Designing a nanobody against a putative Fis-like DNA-binding protein

An aspartate stands out in this site on a putative Fis-like DNA-binding protein from Pseudomonadota: a negative charge right beside a greasy helical stretch of methionine, valine and leucine. The binder facing it is a 117-residue nanobody.

Target sequence: MQSDGKLSLAVRESLDEYFTHLDGQPPHAIYDMVLGCVEKPMLEYVLNKVGGNQSKAAEMLGINRNTLRKKMAIYGLE

Starting nanobody: QVQLQESGGGLVQPGGSLRLSCAASGFTFSIPLQRWYRQAPGEEREFVAFITRVTGEINYADSVKGRFTISRDNGKNTLYLQMNSLKPEDTAVYFCVAQEGFVKVSWGQGTQVTVSS

Computed backbone of the complex, before any changes:
Amino acid sequence: MQSDGKLSLAVRESLDEYFTHLDGQPPHAIYDMVLGCVEKPMLEYVLNKVGGNQSKAAEMLGINRNTLRKKMAIYGLE
Amino acid sequence: QVQLQESGGGLVQPGGSLRLSCAASGFTFSIPLQRWYRQAPGEEREFVAFITRVTGEINYADSVKGRFTISRDNGKNTLYLQMNSLKPEDTAVYFCVAQEGFVKVSWGQGTQVTVSS
Repeated sequence: MQSDGKLSLAVRESLDEYFTHLDGQPPHAIYDMVLGCVEKPMLEYVLNKVGGNQSKAAEMLGINRNTLRKKMAIYGLE
Repeated sequence: QVQLQESGGGLVQPGGSLRLSCAASGFTFSIPLQRWYRQAPGEEREFVAFITRVTGEINYADSVKGRFTISRDNGKNTLYLQMNSLKPEDTAVYFCVAQEGFVKVSWGQGTQVTVSS
């Protein structure tokens, strides 16, 4: 087993499982599924660490505050 | 676990319109991928349309492009399919499908659409 880190391995394992369960259906929206599975817990973790302070969270995440607000709305973290 | 309930099917003349609804419960608007499929008697299930949550991507099967519109109301946890310019070939049971994760997929019970000549 190649050790590229836990996150990389988890993504590959999740995709392997996804393709196994397609049952002949074409795959759809892989980018959206992977992005959402990673982004939501990352945002939750950082927001919890800064007590909900969006300015500090945005700085810590390395994204602008408007981008953070948009992502929070997408994931229901407002 | 997401539970899905379709409604809005019925009998319509060619050229007519119908609006299907899919009410979702047991979850929030956090479902990554929502889809419509249809199945005519004796046929395999056919993809109709999908909408994603994160990127906002919408896609249609070629057979329905320009006639059908998928949309979502997150406040009501409801997925819609507006079907215009209906043809006899659109006759099928229409299913709402929710992809919650890489493996977890939920299917609705289906609603019958019949386009009579």

Every structure and binding outcome here is computed, and none is measured. Numbering is sequential along each chain, with no antibody scheme.

That aspartate is the target's Asp32, and in the starting model it hydrogen-bonds to Thr52, Val54 and Thr55 of the binder's CDR2 loop. The binder's Phe102, in CDR3, lies across the neighboring hydrophobic patch, while its Phe47 and Phe50 meet target His28. Each design makes swaps in the current lead, the best binder so far, beginning with this one.

Problem: Is it true that F29D+P32K+T55S would leave binding unaffected?

Solution: No, predicted binding drops. The binder's Phe29 and Pro32, in CDR1, have no consistent target partner, while its Thr55 bonds to target Asp32 and touches Tyr31. The variant cannot be placed reliably, so neither the new charges nor the loss of threonine's methyl group can be singled out.

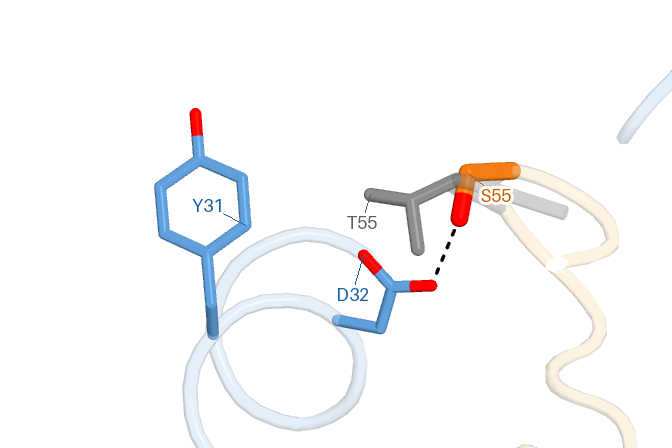
T55S beside target Tyr31 and Asp32, with the old side chain gray, the new one orange and target residues blue. Here and below, any dashes link polar atoms that lie close in one sampled model; the discussion ignores those that don't recur across predictions.

Problem: How does R53L fare against the current lead?

Solution: About equally in the prediction, so it is not kept. The CDR2 arginine rests against target Tyr75. Leucine keeps that contact, adds Ile74 and bonds through its backbone to Asp32, but binder Tyr37 loses its hydrogen bond to target Gln25. The gains and losses may cancel.

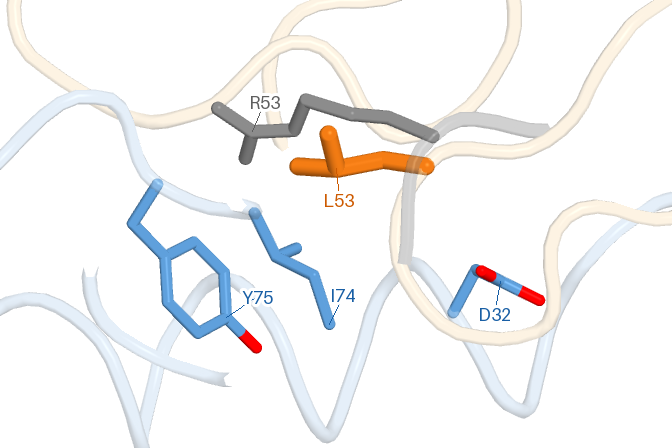
R53L beside target Asp32, Ile74 and Tyr75.

Problem: Does F29L+P32N+T55S compromise binding?

Solution: Yes, modelled binding is weaker. The same CDR1 positions now take uncharged residues, and serine again replaces the threonine facing target Asp32. Added charge cannot be the reason this time, and without a dependable model of the complex, the cause stays open.

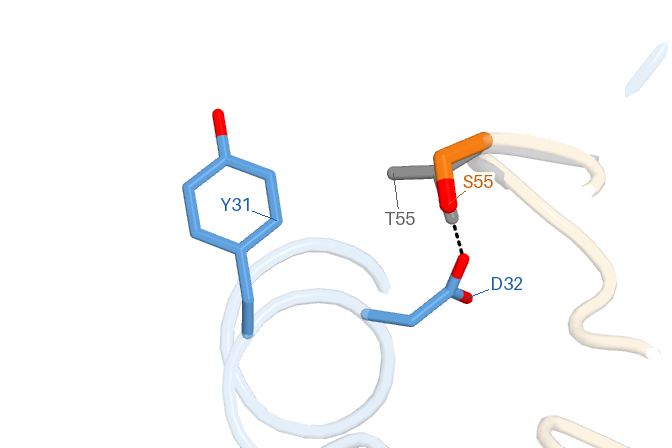
T55S with target Tyr31 and Asp32.

Problem: Does P32L+F50Y+F102L hurt binding?

Solution: No, it is predicted to help, and this becomes the current lead. Unlike proline, binder Leu32 settles against target Met33, Gly36 and Cys37. Binder Tyr50 keeps target His28 and adds Ala29. Binder Leu102 covers target Ser14, Leu15, Tyr18, Met33 and Val34 as phenylalanine did, giving up only Cys37. Wider coverage of this mostly nonpolar surface is a plausible explanation, though no single swap can claim the credit.

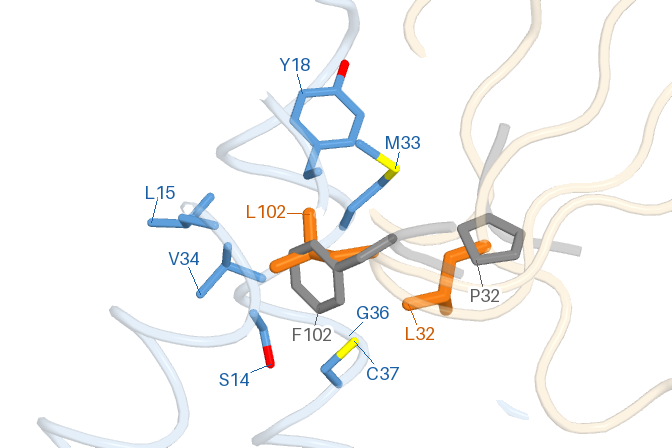
F102L and P32L with target Leu15, Tyr18, Met33, Val34, Gly36 and Cys37.

Problem: What happens to affinity when G56F+L102Q is introduced?

Solution: Predicted affinity falls sharply, and no reliable arrangement emerges. Glutamine brings a polar amide to the hydrophobic patch around target Leu15 and Val34, where it may shed water without finding a bonding partner. Phenylalanine adds bulk where binder Gly56 only grazes target Asp32. Either could be responsible.

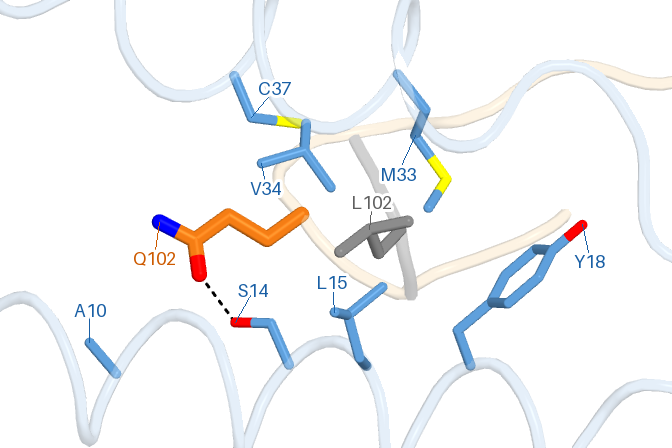
L102Q with target Ser14, Leu15, Tyr18, Met33 and Val34.

Problem: Would L33D+G56T leave binding unaffected?

Solution: No, computed binding drops steeply. Binder Leu33 lies against target Ala29 and Met33, nonpolar company that should suit a charged aspartate poorly. Threonine also removes the flexibility of binder Gly56 near target Asp32. Both explanations are inferences, since the variant's position is uncertain.

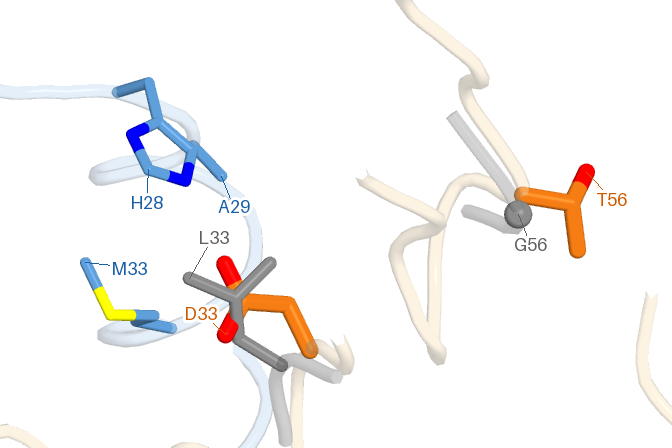
L33D and G56T with target His28, Ala29 and Met33.

Problem: How does F29S compare with the current lead?

Solution: It fares better in the prediction and is carried forward. Binder Phe29 only brushes target Lys40, whereas serine hydrogen-bonds to it through both backbone and side chain. Binder Arg35 also gains a bond to target His28. This swap stands alone, so the gain is its own, probably because a small hydroxyl suits lysine's charged tip.

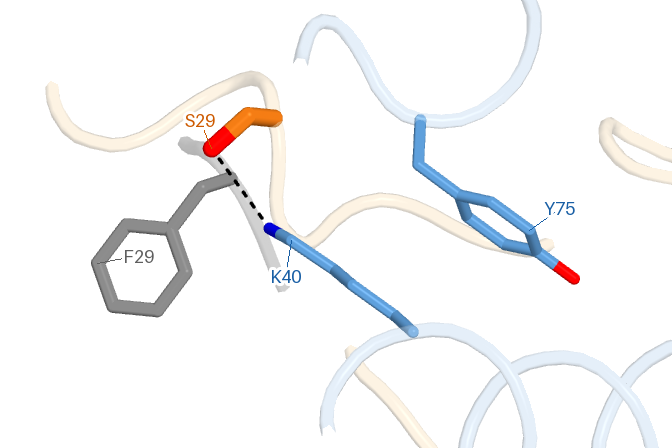
F29S beside target Lys40 and Tyr75.

Problem: Is binding compromised by Q34L+V54I+G101S?

Solution: Yes, predicted binding declines. Binder position 34 still has no regular target contact, Ile54 keeps valine's contacts with target Asp32, Leu35 and Tyr75, and binder Ser101 skims target Met33 and Cys37 as glycine did. The swapped sites thus explain little. Elsewhere, binder Leu32 loses target Cys37 and binder Leu33 loses target Met33, which may outweigh added packing by binder Thr55.

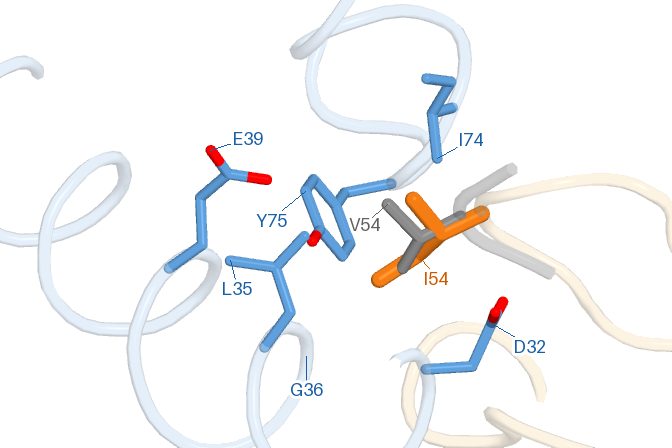
V54I with target Asp32, Leu35 and Tyr75.

Problem: Does R53L+V54I+V103L hurt the nanobody's binding?

Solution: Yes, it is predicted to hurt badly. In the current lead, Arg53 bonds to the backbone of target Ile74, which a leucine side chain cannot do. The other swaps enlarge valines facing target Leu35 and Glu17. Yet R53L alone was neutral in the starting design, and with no trustworthy structure, the contacts leave this drop unexplained.

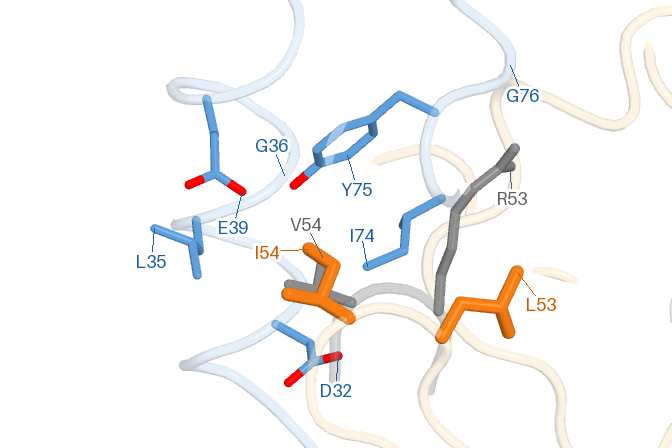
V54I and R53L with target Asp32, Leu35, Ile74 and Tyr75.

Problem: What does S30Y+L32I+T52Y do to affinity?

Solution: Modelled affinity plunges, and the binder finds no convincing placement. Large rings replace binder Ser30, at the fringe of target Lys40, and binder Thr52, which bonds to target Asp32. Isoleucine reshapes the side chain lying on target Met33, Gly36 and Cys37. Crowding around the aspartate is one possible cause.

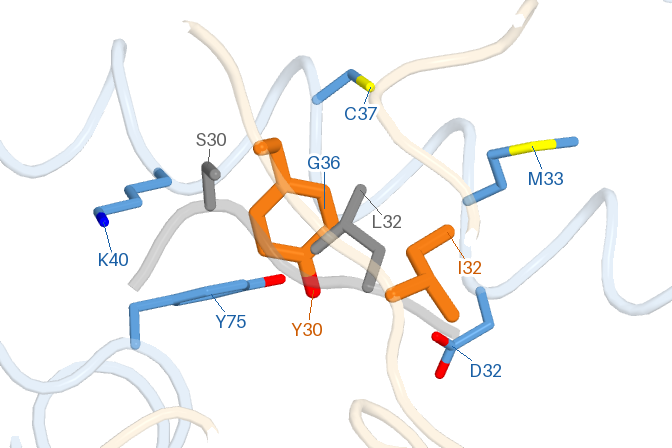
L32I and S30Y with target Met33, Gly36, Cys37 and Lys40.

Problem: Is it true that S29E+S30T+R53Y makes no difference to binding?

Solution: No, binding is expected to drop. Despite its opposite charge, binder Glu29 loses serine's bonds to target Lys40, and binder Thr30 remains at that lysine's edge. Binder Tyr53 leans on target Tyr75 but gives up the bond to Ile74. Binder Leu102 also slips off target Leu15 and Tyr18, so the cost may be spread across the interface.

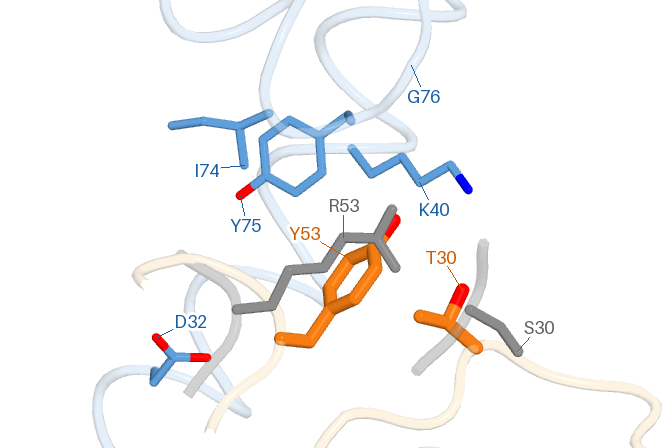
R53Y and S30T with target Lys40, Ile74 and Tyr75.

Problem: How does T55S+V103L fare beside the current lead?

Solution: Predicted binding improves, and both swaps are kept. Binder Ser55 preserves threonine's hydrogen bonds to target Asp32. The longer binder Leu103 keeps target Glu17 and reaches the ring of Tyr18, a possible source of the gain, although binder Val54 loses target Leu35. Both swaps appeared in earlier losing designs, a reminder that a combination's result need not apply to each member.

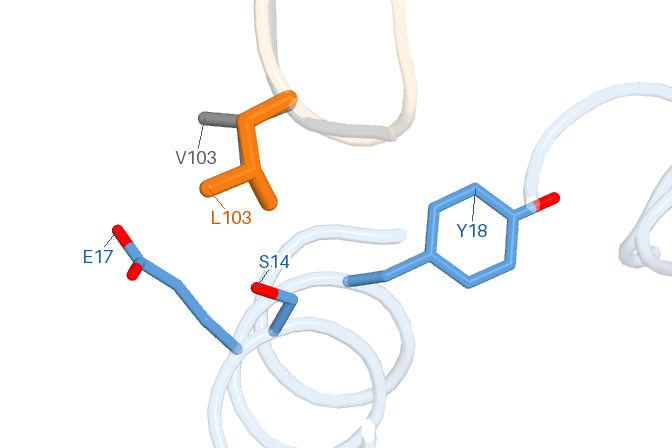
V103L beside target Ser14, Glu17 and Tyr18.

Problem: Does V54I+G101S+K104P compromise binding?

Solution: No, it strengthens computed binding and becomes the current lead. Binder Ile54, a carbon larger than valine, regains target Leu35. Binder Ser101 remains marginal, and Pro104, like the lysine before it, has no lasting contact. Elsewhere, binder Leu103 adds target His21 and binder Arg35 nestles against target His28, while binder Tyr50 loses target Ala29. Proline may stiffen CDR3 helpfully. However, V54I+G101S lost earlier with both a different partner swap and a different lead, so proline's role is not isolated.

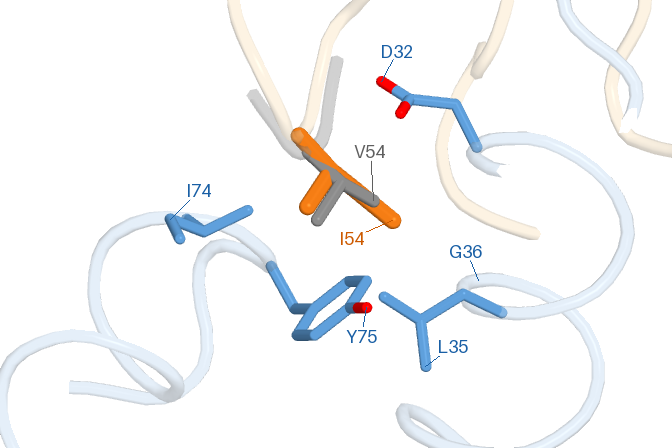
V54I with target Asp32, Leu35, Gly36, Ile74 and Tyr75.

Problem: Does Y50N+R53V hurt binding?

Solution: Yes, severely, according to the prediction. Asparagine removes the binder's ring against target His28, and valine cannot replace arginine's bond to the target's Ile74 backbone. CDR2 may be losing support on both sides, though the new complex is too uncertain to confirm it.

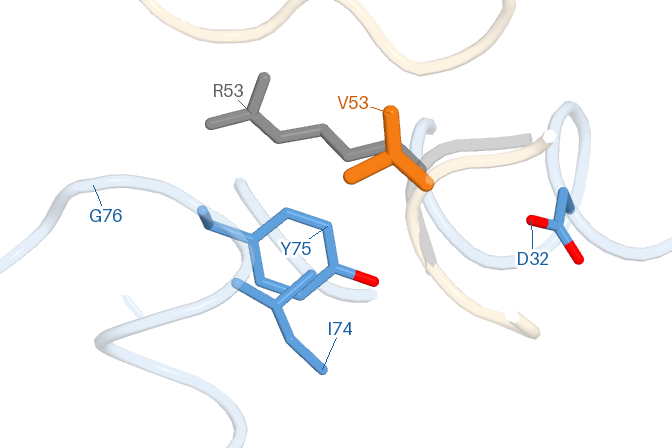
R53V beside target Asp32, Ile74, Tyr75 and Gly76.

Problem: What happens to affinity with S55D+L102Q?

Solution: Expected affinity falls a long way, with no credible fit to inspect. Aspartate replaces a hydroxyl bonded to target Asp32 with a like charge, inviting repulsion. Glutamine again makes the binder polar at the target's hydrophobic patch. Both designs carrying L102Q fare far worse, which is suggestive, but neither tests it alone.

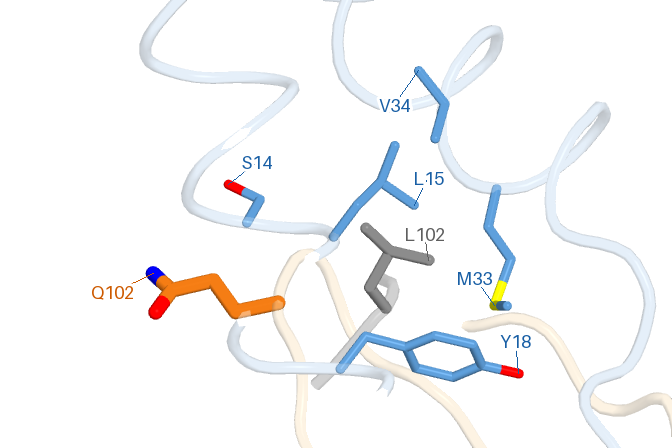
L102Q laid onto the earlier design's pose, with target Ser14, Leu15, Tyr18, Met33 and Val34.

Problem: Would binding be unaffected by L32V+L33Y+Y50H?

Solution: No, predicted binding drops heavily. Valine shortens the binder's reach toward target Met33 and Gly36, tyrosine adds bulk against target His28, Ala29 and Met33, and histidine offers His28 a smaller, more polar ring. A spoiled fit seems likely, but the variant has no dependable placement to show it.

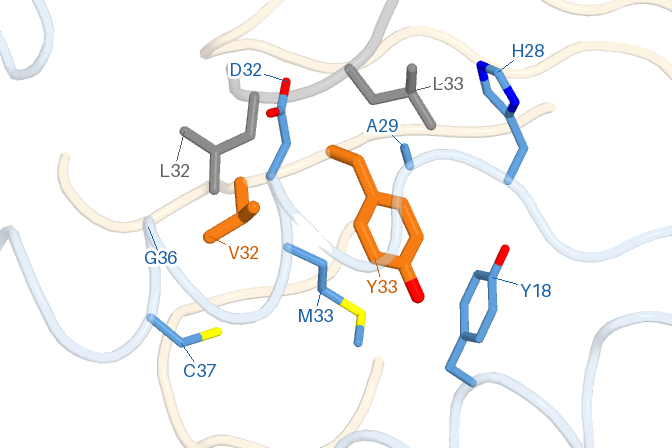
L32V and L33Y with target His28, Ala29, Met33 and Gly36.

The best design overall carries F29S+P32L+F50Y+V54I+T55S+G101S+F102L+V103L+K104P. It is predicted to bind far better than the start, with moderate confidence in its modelled interface.

Final nanobody: QVQLQESGGGLVQPGGSLRLSCAASGFTSSILLQRWYRQAPGEEREFVAYITRISGEINYADSVKGRFTISRDNGKNTLYLQMNSLKPEDTAVYFCVAQESLLPVSWGQGTQVTVSS

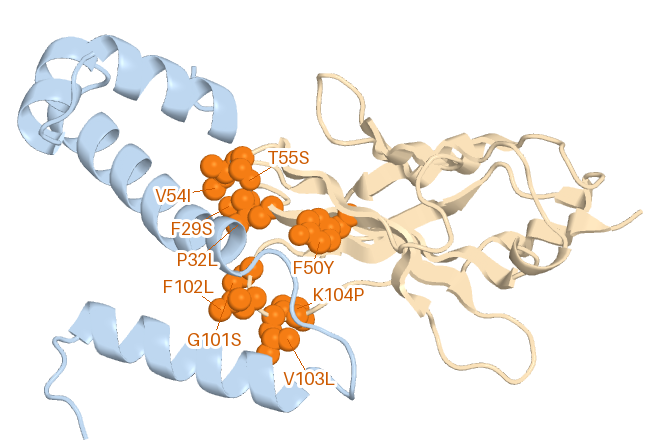
The whole final complex, target pale blue and binder pale orange, with side chains that differ from the start as orange spheres.

What does this target want? The predictions favor hydrophobic coverage around a polar anchor. Small hydroxyl side chains at binder positions 52 and 55, together with the backbone of 54, hold target Asp32, while the side chain of binder Ile54 reaches target Leu35 and Tyr75. Leucines at binder positions 32, 33 and 102 surround target Met33, and another at 103 covers target Glu17, Tyr18 and His21.

At the edges, the favored design sets its Phe47, Tyr50 and Arg35 against target His28, and bonds its Tyr37 to target Gln25. Binder Arg53 holds the backbone of target Ile74, though leucine was tolerated there early on. Small polar residues appear to suit target Lys40, whose partner shifts from binder Ser29 to Ser30 in the final model.

The predictions argue against charged or polar replacements at binder positions 33 and 102, bulk or negative charge facing target Asp32, and replacing binder Gly56 or shrinking Tyr50. All of those warnings come from combined swaps, so each marks a likely risk whose individual cost is untested.